The target is a TlpA family protein disulfide reductase from Myxococcota.

Target sequence: MTRRDLLLGLGASALACGPRPRDTQAPAADGTVALRPADAVFEQVIAGRVTVIDFWATWCEPCRESIPKVIALSQAERARGLVVVGVHVGHGFEQALAFASEAGIDYALFADPEFRLSQHYGARNVPTVVVLDRDGRELLRGDEVDDAMRQAIASALV

Starting minibinder: MRRVKVYVRGQPVDADIDENGRITIRPVPDIEDEEYVRLVVMLPDENGRVNIYPIFVPKEKLKTITVDEVIRMYEEQQ

Backbone model:
């Protein structure tokens, strides 16, 4: 498997995206993950990892206000193995990538233009932050990163 | 009359909600090859969240659907 497989992934979820990418080893800089085009495979990215999924949209003001907390969580826990992914619901993924660059998002972003990932994980509103254990089971969810969420993540990472 | 985020077959459409909860899509897409379409309506609630309602509807409902119908259909299709 070459690095190309992961880099060629599409922005749609593994459920929504047909084409596939090339594989790469661990993210550069100890878990720092550059924004990817649409050929990333969502389920492969989160497999076996304690995961935070942030469901958001660029036009959703409370979503944009929540993102700095998600970034801080990613930075605080990446070295312990936390995976953070953002899922942008609906159209406008190019605007989402522009916002992500300006806001300093350094974790993977996936496009969900057909609401397939949001429906699969039961994200019935935005913002929604979902925390999964290493087996993909939900530990908890909320409208934003809060202290209960940080505590659950820290415990799951032990 | 307020603007509302609505998607028909995954594509955004111009849509508004009136004071009675009627959703008006302008223009209603011309859909010849399907009797049912995926409609997603995103609605802000009183807590600042934006709720997401993905539903399948008969295409004629694109002319005459209300917020209450969207919510009811969503709950039925869970």
């Amino acid at each position: 498997m070459t690095r190309r497989d992961l880099l060629l992934g599409l922005g749609a979820s593994a459920l929504a995206c047909g084409p596939r990418p090339r594989d790469t080893q661990a993210p550069a800089a100890d878990g720092t993950v550059a924004l990817r085009p649409a050929d990333a495979v969502f389920e492969q990215v989160i497999a076996g990892r304690v995961t935070v999924i942030d469901f958001w949209a660029t036009w959703c003001e409370p979503c944009r206000e929540s993102i700095p907390k998600v970034i801080a969580l990613s930075q605080a826990e990446r070295a312990r193995g936390l995976v953070v992914v953002g899922v942008h619901v609906g159209h406008g993924f190019e605007q989402a990538l522009a916002f992500a660059s300006e806001a300093g998002i350094d974790y993977a972003l996936f496009a969900d233009p057909e609401f397939r990932l949001s429906q699969h994980y039961g994200a019935r509103n935005v913002p929604t932050v979902v925390v999964l254990d290493r087996d993909g089971r939900e530990l908890l969810r909320g409208d934003e990163v809060d202290d209960a969420m940080r505590q659950a993540i820290a415990s799951a990472l032990v | 009359m307020r603007r509302v985020k609505v998607y028909v077959r995954g594509q955004p459409v111009d849509a508004d909600i009136d004071e009675n909860g009627r959703i008006t899509i302008r223009p209603v897409p011309d859909i010849e090859d399907e009797e049912y379409v995926r409609l997603v309506v995103m609605l802000p609630d009183e807590n600042g969240r934006v709720n997401i309602y993905p539903i399948f509807v008969p295409k004629e409902k694109l002319k005459t659907i209300t917020v209450d119908e969207v919510i009811r259909m969503y709950e039925e299709q869970q």

All structures and outcomes here are computational predictions, and none comes from an assay.

The first variant is I17L+P27K, and the modelled interface improves. Neither binder position, 17 in strand 2 or 27 in a loop, holds a steady target contact before or after. Elsewhere, binder R3 and P44 now lie against target W59, and binder V50 reaches target C60. The effect may be an indirect adjustment of the fold, and neither mutation can be credited alone. This becomes the current lead.

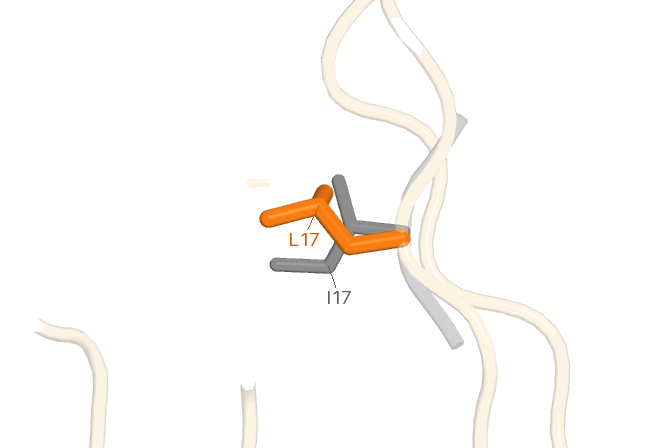
I17L, with no target residue near enough to draw; close-ups show old side chains in gray, new ones in orange and target residues in blue. Throughout, dashed lines are the polar contacts of just the one model drawn; some don't hold up in repeat predictions, and the text doesn't count them.

With R3E+P44A, computed binding goes up. Binder loop position 3 and strand 4 position 44 both touch target W59 before and after. One reverses its charge and the other trades a rigid ring for a methyl group, but the unchanged contacts do not explain the gain. Both mutations are carried forward.

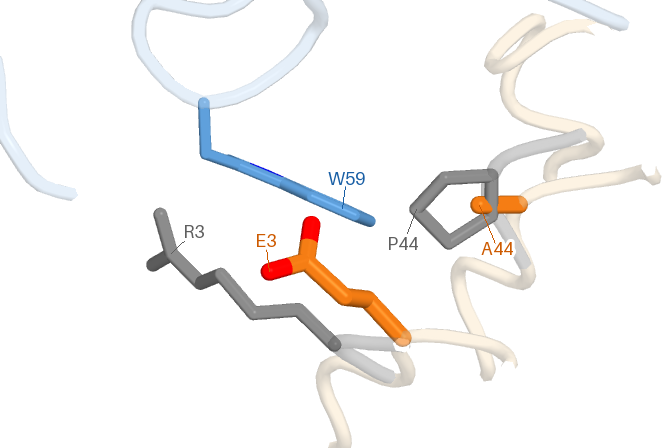
R3E+P44A beside target W59.

V4L is predicted to stabilize the complex. In binder strand 1, V4 has no steady target contact, whereas the longer leucine just grazes target W59. Binder M42 also picks up target V89, so the benefit may come from snugger hydrophobic packing nearby. L4 joins the current lead.

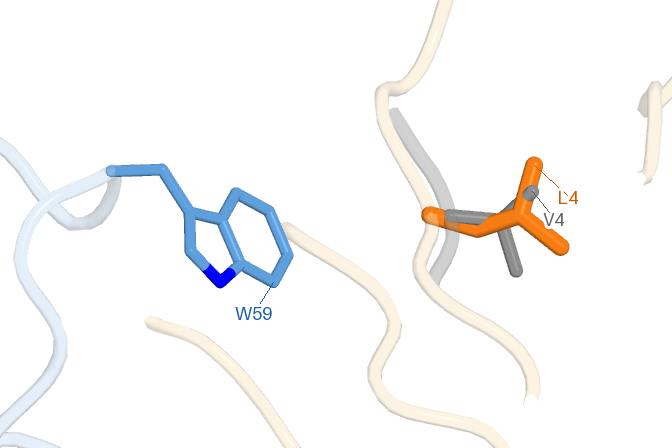
V4L beside target W59.

Y7L+F56I makes the modelled interface deteriorate. Y7, in binder strand 1, rests on target G90, H91 and F115 and hydrogen-bonds to the H91 backbone. Leucine keeps H91 and F115 but loses G90 and the hydrogen bond, and binder M42 leaves target V89. Position 56, in strand 5, has no steady target contact either way. The lost polar contact is a plausible cause, though the pair cannot establish it. The current lead stays.

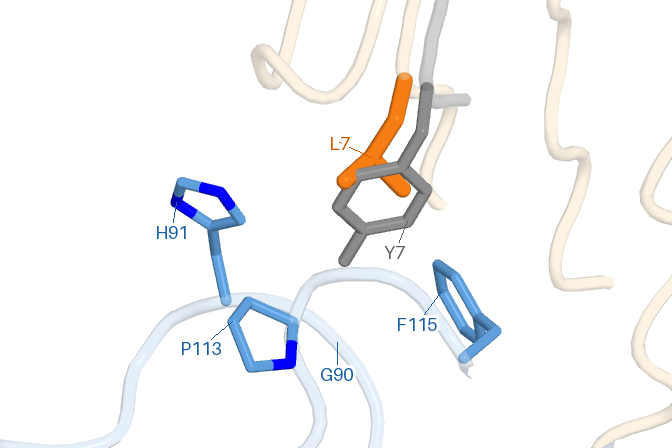
Y7L with target G90, H91, P113 and F115.

For P12V+I52V, computed binding goes down sharply, and the binder can no longer be placed with confidence. In the current lead, loop residue P12 touches target H91. I52, in strand 5, sits against target F115, R124 and N125 and pairs its backbone with that of R124. Shortening it may loosen the packing that supports this pairing, although P12V could contribute. Neither mutation is kept.

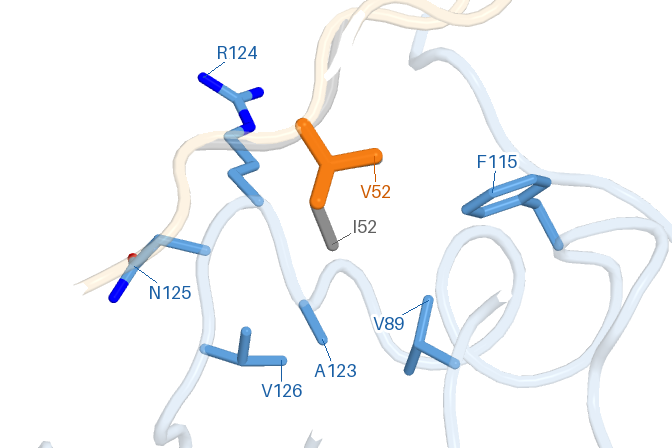
I52V overlaid on the earlier pose, with target V89, F115, A123, R124, N125 and V126.

P12L leaves computed binding about level. Leucine touches target H91 as proline does. Binder K5 gains a contact with H91 and Y7 a hydrogen bond to it, while M42 loses target V89. This loop apparently does not need proline, which tilts suspicion for the previous loss toward I52V. The current lead is unchanged.

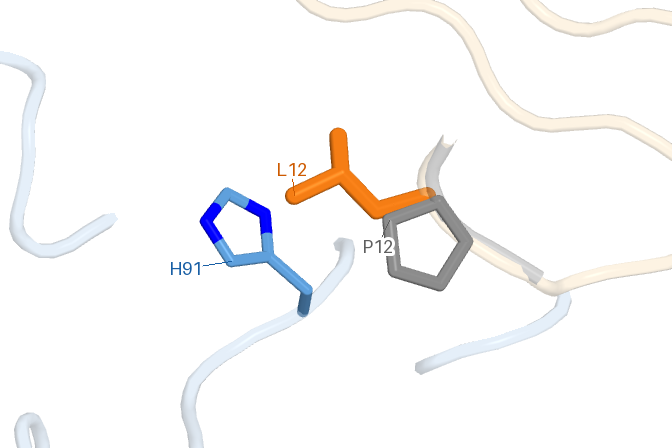
P12L beside target H91.

V40W is predicted to destabilize the complex severely. V40, in binder strand 4, packs against target F115, and tryptophan extends to target Q119 as well. However, binder R38 loses its hydrogen bond to the target E114 backbone, and binder P54 loses Q119. The large indole seems to crowd out its neighbours, and valine stays.

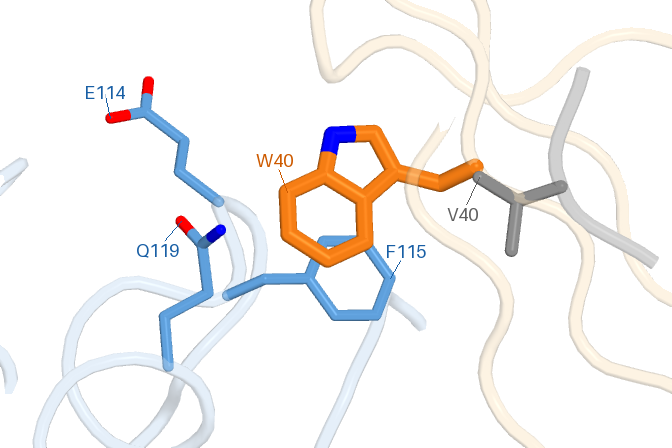
V40W with target E114, F115 and Q119.

The modelled interface holds roughly steady with P12D+Y74F. Aspartate at binder position 12 still touches target H91. In binder helix 2, F74 keeps the tyrosine's packing on target R124 but has no hydroxyl to hydrogen-bond with it. Unless the mutations offset each other, that bond looks dispensable and position 12 tolerates a charge. The pair is not adopted.

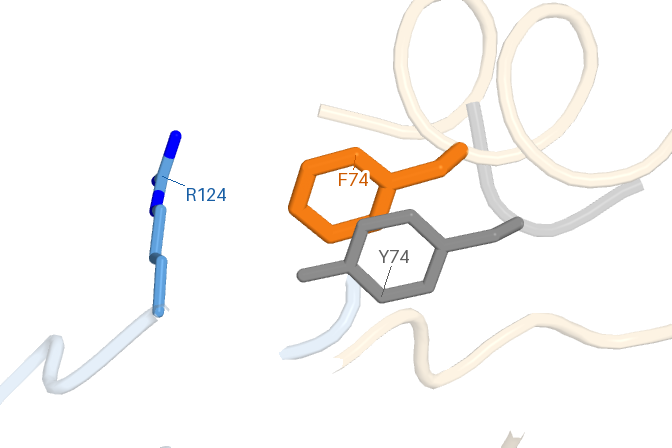
Y74F beside target R124.

Y7L on its own sends computed binding far down, with no reliable pose. The mutation removes the ring that lies on target G90, H91 and F115, and the hydroxyl that can bond to the H91 backbone. Leucine is therefore enough to cause a predicted loss, though the contacts do not say why the loss is milder alongside F56I. The current lead keeps Y7.

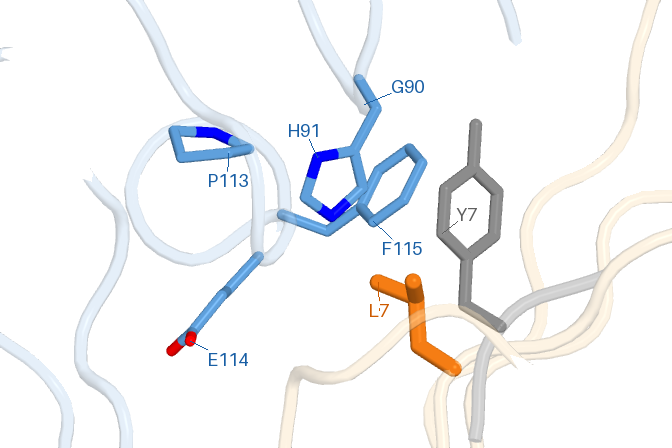
Y7L with target G90, H91, P113, E114 and F115.

Y7Q has little effect on the predicted stability of the complex. Glutamine hydrogen-bonds to the backbones of target H91 and P113 and still touches F115, while the G90 contact and binder M42's contact with target V89 disappear. Set beside leucine, this suggests that a polar group able to reach the target backbone matters more than an aromatic ring. The current lead stands.

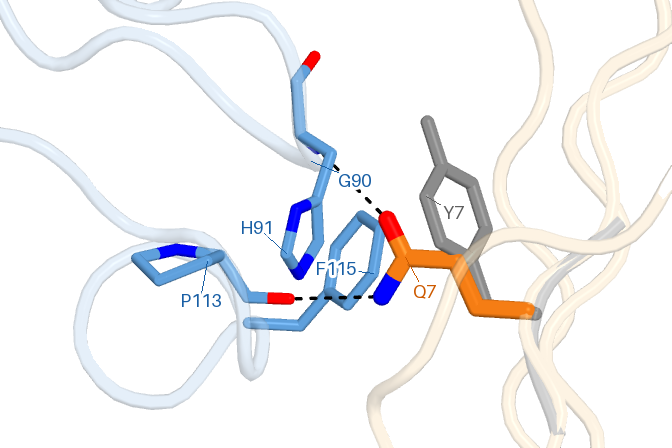
Y7Q with target G90, H91, P113 and F115.

With L4M+P54H, the modelled interface deteriorates greatly and the binder shifts. M4 lacks the leucine's light touch on target W59. In binder strand 5, P54 meets target Q119, and the bulkier histidine reaches F115 too. Binder K5 and Y7 gain interactions with target H91, but P12 loses that residue, and E3 and K5 both leave target W59. Histidine may push the binder off its seat, although L4M is not ruled out. The variant is dropped.

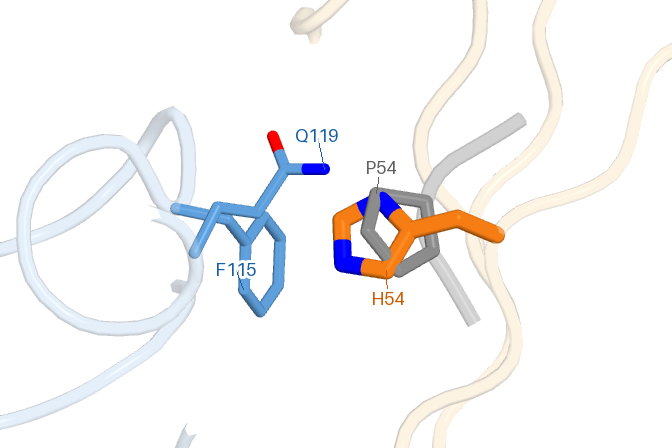
P54H with target F115 and Q119.

Computed binding goes down for R38K+Q78F. In binder strand 4, lysine preserves the arginine's hydrogen bonds to target Q119 and the E114 backbone. At the binder's C-terminus, phenylalanine gives up the glutamine's hydrogen bond to target R124 and instead meets target P27 and G31, outside the main site. The clearer change is thus at position 78, but lysine may also be a poorer partner than arginine. Neither is retained.

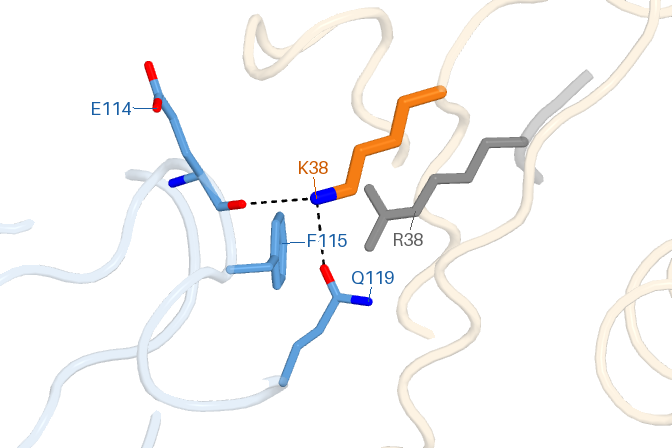
R38K with target E114, F115 and Q119.

E3L+M42S is predicted to destabilize the complex heavily, and the pose becomes uncertain. In the current lead, E3 touches target W59, while M42 in strand 4 spans target W59, V89 and F115. A small polar serine would leave that hydrophobic patch poorly covered, which is the likelier explanation, although E3L is not tested separately. The current lead remains.

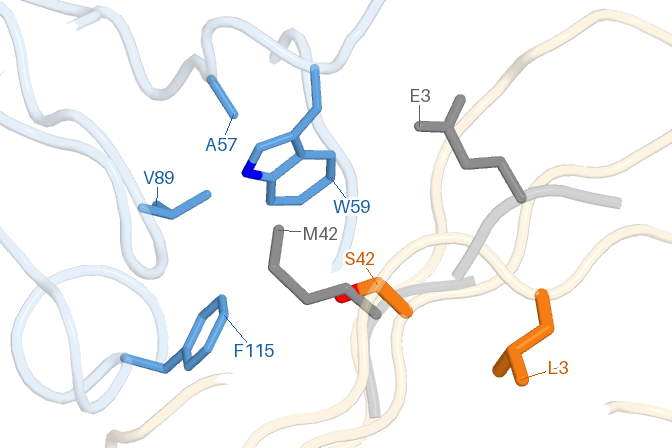
E3L+M42S with target A57, W59, V89 and F115.

After V50K, the modelled interface deteriorates drastically and no dependable pose is found. V50, in binder strand 5, nestles against target W59, C60 and V126, with a backbone hydrogen bond to V126. Lysine probably forces a long, charged chain into a nonpolar space suited to a compact residue. Valine is kept.

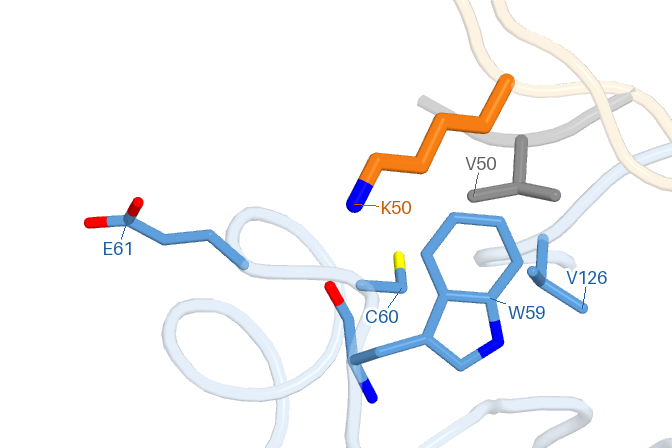
V50K overlaid on the earlier pose, with target W59, C60, E61 and V126.

A44Y+V50Q also drives computed binding far down, leaving the binder's placement unresolved. Binder A44 only brushes target W59, and a tyrosine there may be too large. Glutamine puts a polar group where V50 meets target W59, C60 and V126. This fits the lysine result, but the mutations cannot be separated, and both are discarded.

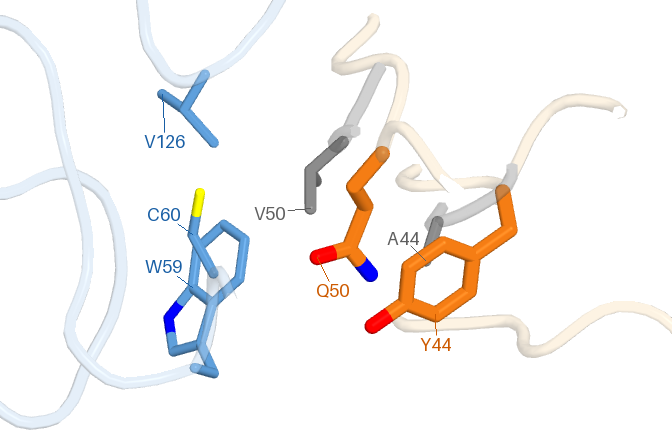
A44Y+V50Q with target W59, C60 and V126.

Y7W+M42I is predicted to destabilize the complex strongly, again without a trustworthy pose. Tryptophan is bulkier than binder Y7 and may be unable to reproduce its bond to the target H91 backbone. Isoleucine is hydrophobic, but being shorter and branched, it may not span target W59, V89 and F115 as binder M42 does. Either could be responsible, and the current lead stays.

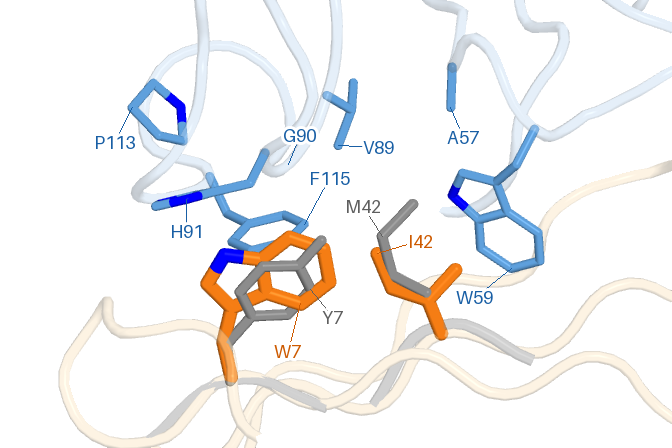
Y7W+M42I overlaid on the earlier pose, with target A57, W59, V89, G90, H91, P113 and F115.

The best design overall is R3E+V4L+I17L+P27K+P44A. Its predicted binding is far better than that of the start, and its interface is modelled with confidence.

Final sequence: MRELKVYVRGQPVDADLDENGRITIRKVPDIEDEEYVRLVVMLADENGRVNIYPIFVPKEKLKTITVDEVIRMYEEQQ

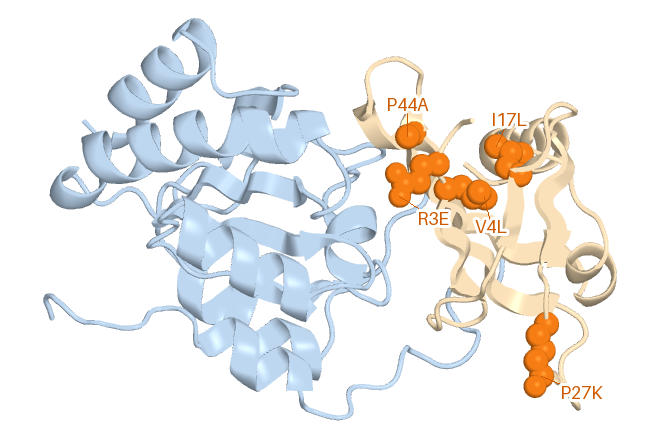
The final complex, with the target in pale blue, the binder in pale orange and side chains that differ from the start as orange spheres.

The predictions favor a binder that covers target W59 and F115 with well-fitted hydrophobic side chains and pairs its strand 5 backbone with target R124 and V126. On the binder, that means compact valines at 40 and 50 and, judging from paired mutations, methionine at 42 and isoleucine at 52. Position 7 appears to need a polar group that reaches the target H91 backbone, as tyrosine and glutamine provide. The predicted gains come from around this core, through L4 and the pairs E3 with A44 and L17 with K27.

At the rim, the best design keeps binder R38 bonded to target E114 and Q119, P54 against target Q119, and Q78 bonded to target R124. Binder R49 forms a salt bridge with target D143, though no variant tests it. Binder position 12 accepts leucine or aspartate, and the Y74 hydroxyl seems optional. The predictions argue most directly against leucine at 7, tryptophan at 40 and lysine at 50, and more tentatively against shortening 42 or 52, placing glutamine at 50, or enlarging 44 or 54.